# Substitutions in an antibody Fv against a putative HTH-type transcriptional regulator

Target, a putative HTH-type transcriptional regulator from Eubacteriales: MDVEIKIDKNIETTKIVIYTKEMTDDISDLACKLSSNPSTIIMGFKDEKVFLLNRDDIFRFYTENNKIFASCLNENFKVKYRLYELEENLNGTSFIRISNSKIANFNKVSSLDMGISGTISLKFKNGDITFVSRRYVDKIKKYLNL

Starting Fv: VH: EVQLVQSGAEVKKPGASVKVSCKASGYTFTEYYYYWVRQAPGQGLEWIGEIFAEDGETNFNEKFKSRATLTVDTSTSTAYLELSSLRSEDTAVYYCARAGTPDYWGQGTLVTVSS VL: DIQMTQSPSSLSASVGDRVTITCKASQNINIWTAWFQQKPGKAPKGLIYSASTLVSGVPSRFSGSGSGTDFTLTISSLQPEDFATYYCQQTNLIPMTFGQGTKVEIK

The site centres on two target loops, M114 to T119 and V132 to S133, flanked by D113, F131, R134 and the S99 to K102 segment. Numbering is sequential along each chain; binder residues are marked VH or VL, and unmarked residues are the target's. Every structure and outcome here is computed, and none is measured.

## Trial 1

VH Y32W, VH G100M and VL Y49N are together predicted to be harmful. No reliable pose emerges, so the cause is uncertain. Originally, VH Y32 rests on F131, VH G100 grazes I116 and T119, and VL Y49 covers M114 to I116 while hydrogen-bonding to D113.

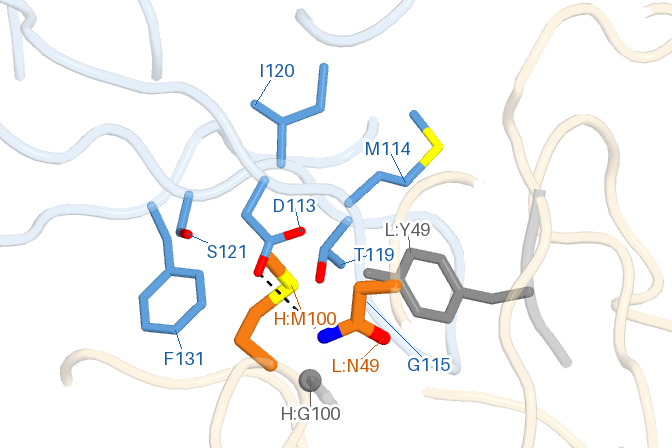
VH G100M and VL Y49N near D113, M114, G115 and T119, with old side chains gray, new ones orange and target residues blue. Each close-up shows one of several predicted models, with close polar atoms joined by dashes; some don't hold up in repeat predictions, and the text doesn't count them.

## Trial 2

With VH Y33Q and VH D55E, predicted affinity rises. VH Q33 trades the tyrosine's contacts with T119, S133 and R134 for hydrogen bonds to S117 and T119. VH D55 hardly reaches the target, whereas the longer glutamate hydrogen-bonds to S99 and S101, although VH E54 loses its bond to S101. Both substitutions enter the working design.

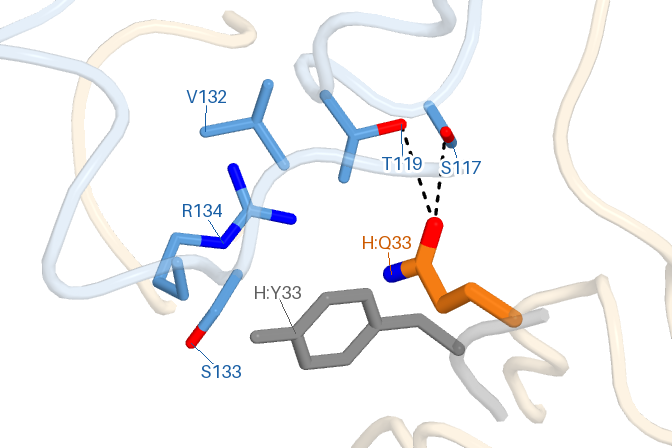
VH Y33Q near S117, T119, S133 and R134.

## Trial 3

Combining VH E31I, VH Q33Y and VH T101N raises predicted affinity. The restored tyrosine regains its original contacts, VH N101 hydrogen-bonds to D113 as the threonine did, and VH I31 only brushes I129 and F131. Removing a charge beside these nonpolar residues may help, but no substitution is isolated. All three are kept.

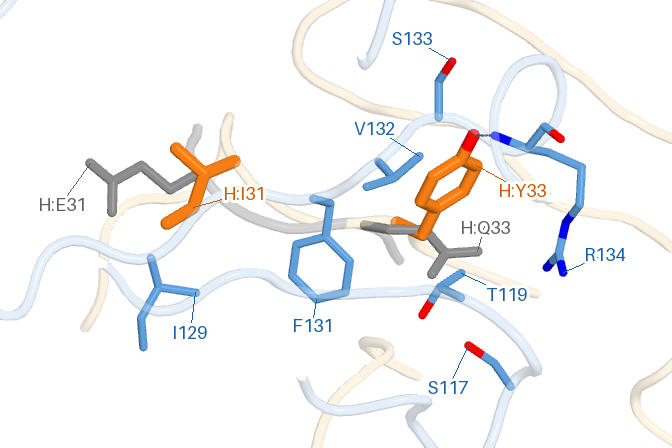
VH Q33Y and VH E31I near T119, I129, F131 and R134.

## Trial 4

VL W32S, VL T91R and VL I94H are predicted to be very harmful, and are discarded. The variant has no dependable pose. The replaced residues lie against M114, K141 and L146 (VL W32), S117 and G118 (VL T91), and R134 (VL I94), so lost nonpolar surface or crowding by arginine could be responsible.

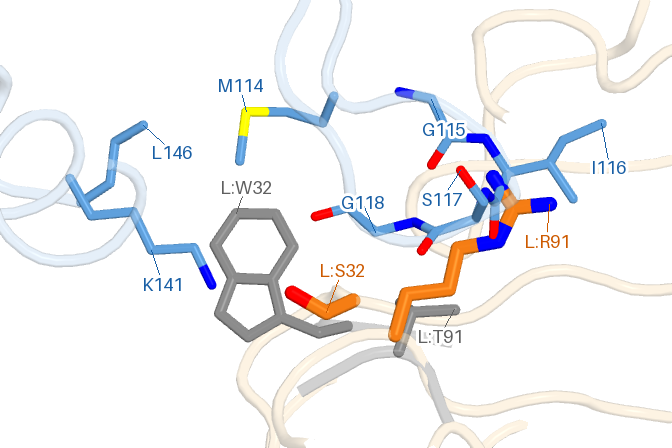
VL T91R and VL W32S laid onto the earlier design's pose, near M114, S117, G118, K141 and L146.

## Trial 5

The pair VL T91V and VL M96F is predicted to be harmless but brings no gain, so it is not adopted. Valine meets S117 and G118 as threonine does, suggesting that the hydroxyl is dispensable. Phenylalanine takes over methionine's packing against R134.

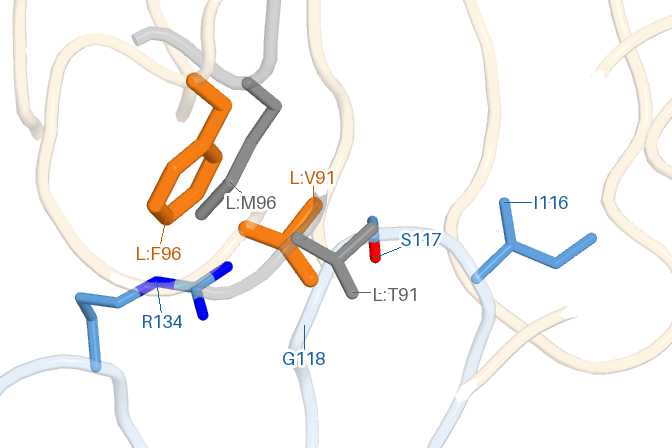
VL T91V and VL M96F near S117, G118 and R134.

## Trial 6

Predicted affinity falls with VH I31E, VH Y35F and VL V55I. VH residue 31 remains peripheral, VH F35 adds I116 to its S117 contact, and VL I55 stays on I116, while VL Y49 loses touch with it. The side chains around I116 may be competing for room, or the returning charge may be unfavorable. None is retained.

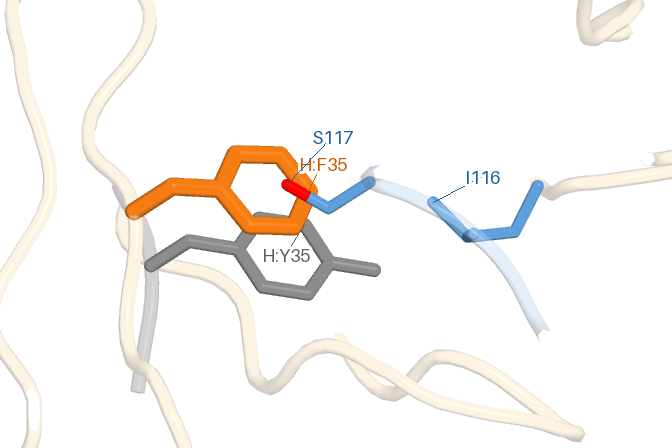
VH Y35F beside I116 and S117.

## Trial 7

VH G100K with VL T91D lowers predicted affinity and is set aside. Where glycine offers no side chain, lysine forms a salt bridge with D113 and reaches S121 and F131. The aspartate adds hydrogen bonds to the S117 and G118 backbone, while VH Y33 loses its packing on R134. The cost of shielding two new charges from water may outweigh the added bonds.

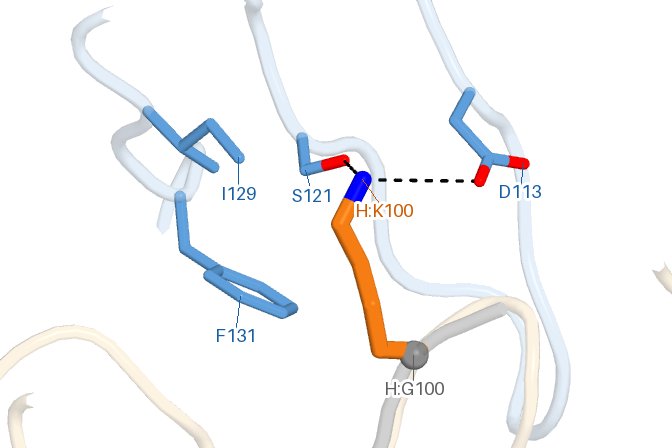
VH G100K near D113, S121 and F131.

## Trial 8

VH E50D and VL Y49V leave predicted affinity about level, and the working design stands. The shorter acid preserves the salt bridge to R134. Valine keeps contact with M114 and I116 but gives up G115 and the D113 hydrogen bond. That bond appears expendable here, though a new one from VH W47 to S117 may compensate.

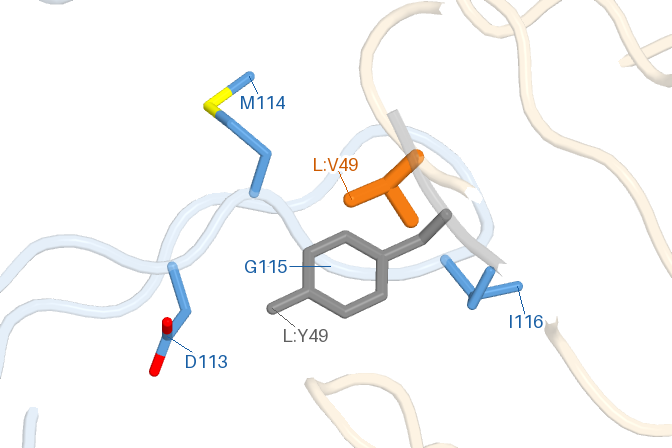
VL Y49V near D113, M114, G115 and I116.

## Trial 9

The set VH T30S, VL I94L and VL M96F is predicted to be helpful and is carried forward. VH residue 30 makes no lasting contact before or after, VL L94 loses isoleucine's steady contact with R134, and VL F96 lies against that arginine as methionine did. An aromatic ring can suit arginine, but the same substitution accompanies no gain in trial 5. The contacts do not explain the improvement.

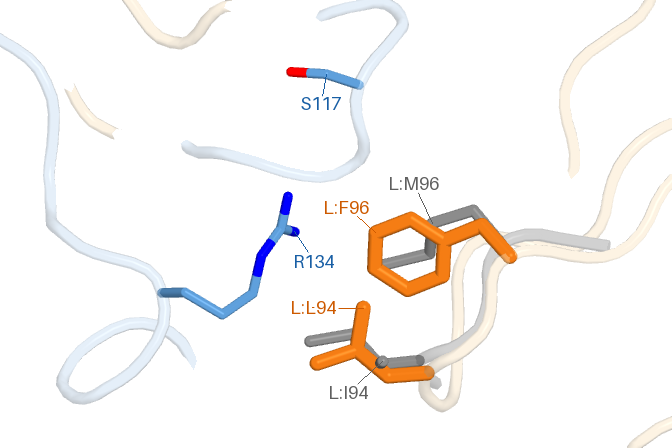
VL M96F and VL I94L near S117 and R134.

## Trial 10

Under VH Y33D, VH E55Y and VL Y49F, predicted affinity falls. VH D33 gains a salt bridge to R134 but loses S133 and the R134 backbone bond. VH Y55 exchanges the bonds to S99 and S101 for bonds to T130 and the F131 backbone. Both VL F49 and VH N101 lack their former bonds to D113, so the new interactions apparently fail to repay the losses. The working design is unchanged.

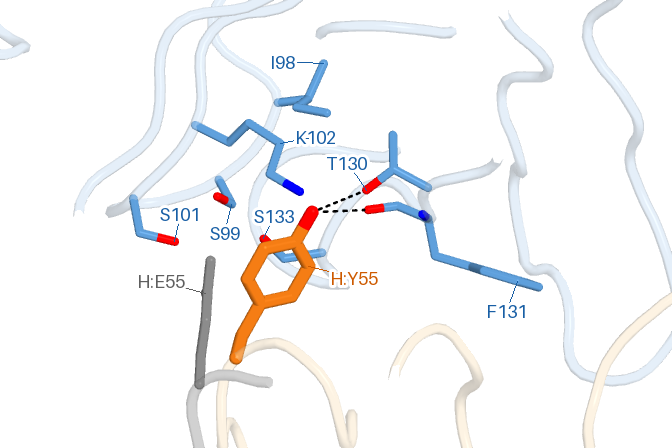
VH E55Y near S99, S101, K102, T130 and F131.

## Trial 11

VH E50M, VL A34R and VL Y49S are predicted to be harmful and are dropped. Methionine touches R134 but cannot pair with its charge. Serine retains only G115 of the tyrosine's partners, and arginine, replacing an alanine near I116, merely skims G115 and S117. VH G100 and VH D103 also lose their contacts with I116, suggesting a poorer fit around this loop.

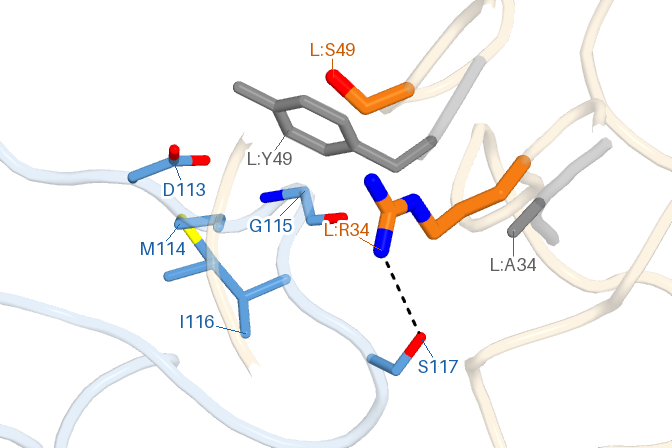
VL Y49S and VL A34R beside the D113 to S117 segment.

## Trial 12

Predicted affinity rises with VH Y33H and VH F52Y, and both join the working design. The smaller histidine keeps only T119. VH Y52 preserves the ring's packing on F131 and S133, while its hydroxyl permits hydrogen bonds to K102 and the F131 backbone. VH I31 now settles against F131, and VH E57 bonds to S133 and the R135 backbone. This wider network plausibly underlies the pair's gain.

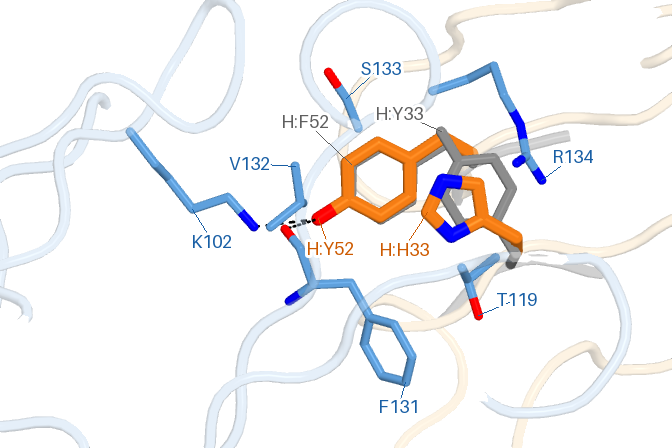
VH Y33H and VH F52Y near K102, T119, F131 and S133.

## Trial 13

Introducing VH E55Y and VL S50M makes predicted affinity fall sharply, so neither is kept. VH Y55 touches S101 without glutamate's hydrogen bonds, and VH Y52 loses its bond to K102. VL M50 makes fuller contact with M114 than serine does. Together with trial 10, this suggests that glutamate suits the serine pair better than a bulky ring.

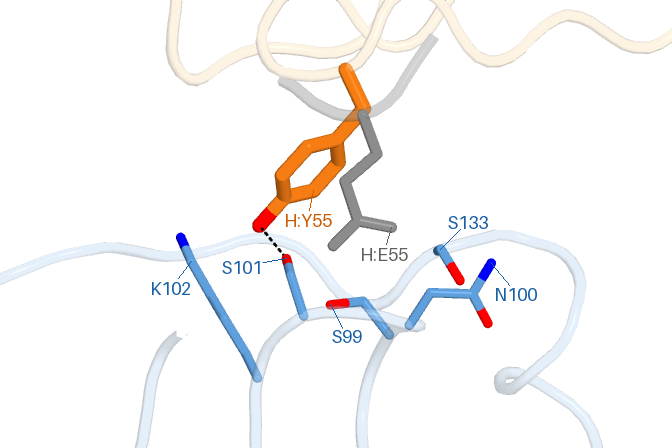
VH E55Y near S99, S101 and K102.

## Trial 14

VH Y35S, VH E57Y and VL S50N are predicted to be strongly harmful and are not retained. VH S35 largely gives up the packing on S117. VH Y57 rests on R135 but forfeits the bonds to its backbone and to S133, and VH Y52 loses its packing on F131. These losses probably outweigh the closer contact of VL N50 with M114.

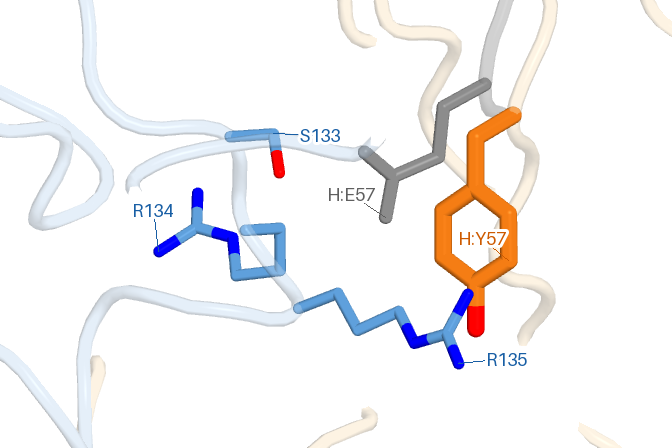
VH E57Y near S133, R134 and R135.

## Trial 15

A large fall in predicted affinity follows VH N101D and VH D103G. Neither new residue holds a steady contact. Aspartate cannot donate asparagine's hydrogen bond to D113 and may be repelled by it, while glycine removes the side chain that lies against I116. The pair is discarded.

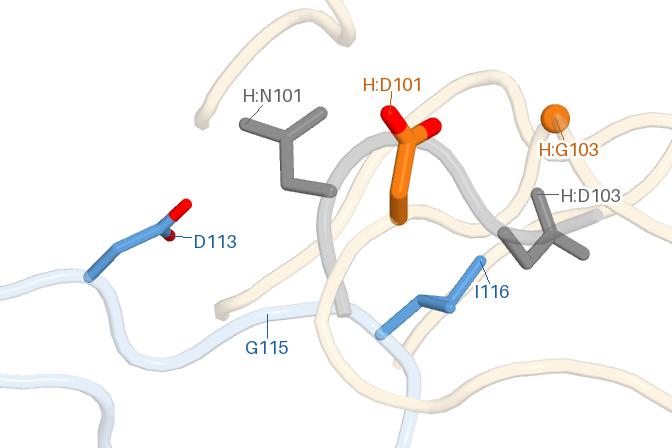
VH N101D and VH D103G near D113, G115 and I116.

## Trial 16

With VH H33Y and VH N101S, predicted affinity falls steeply, and the working design stays. Tyrosine recovers S133 and the R134 backbone bond, but VH I31 loses F131 and VH E57 loses S133. Serine seems too short to keep the D113 bond. Either substitution could account for the drop.

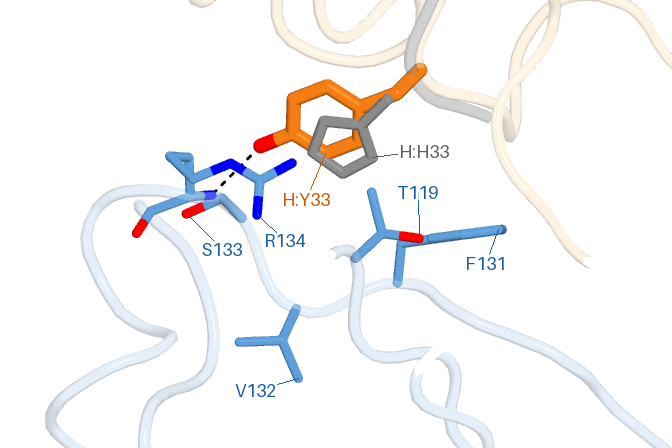
VH H33Y near T119, F131, S133 and R134.

## Final design

The best design is that of trial 12, with predicted affinity far above the start and a confidently modelled interface. It carries VH T30S, E31I, Y33H, F52Y, D55E and T101N, plus VL I94L and M96F.

Final Fv: VH: EVQLVQSGAEVKKPGASVKVSCKASGYTFSIYHYYWVRQAPGQGLEWIGEIYAEEGETNFNEKFKSRATLTVDTSTSTAYLELSSLRSEDTAVYYCARAGNPDYWGQGTLVTVSS VL: DIQMTQSPSSLSASVGDRVTITCKASQNINIWTAWFQQKPGKAPKGLIYSASTLVSGVPSRFSGSGSGTDFTLTISSLQPEDFATYYCQQTNLLPFTFGQGTKVEIK

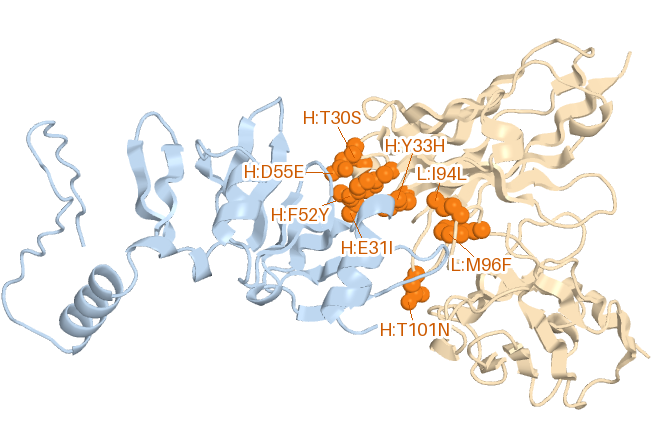
The final complex, with the target pale blue, the binder pale orange and side chains that differ from the start as orange spheres.

## What the target wants

Because every trial combines substitutions, individual preferences are inferences. Around M114 to S117, the predictions favor aromatic and nonpolar cover from VL W32, F36, Y49 and V55 and from VH Y35. They also favor keeping VH G100 and VH D103 against I116, and a neutral hydrogen-bond donor, VH N101, facing D113.

R134 is best served by an acid at VH 50, with nonpolar neighbors such as VL L94 and VL F96, both of which touch it in the final model. F131 takes packing from VH I31, Y32 and Y52; the last also bonds to K102 and is favored alongside VH H33, which lies on T119. Glutamates at VH 54, 55 and 57 engage K102, the S99 and S101 pair, and S133, respectively.

The predictions disfavor combinations that place new charges against the M114 to T119 loop, shrink its aromatic cover to serine, replace VH E55 or VH E57 with tyrosine, or break the bond from VH N101 to D113. Added contacts alone do not ensure higher predicted affinity.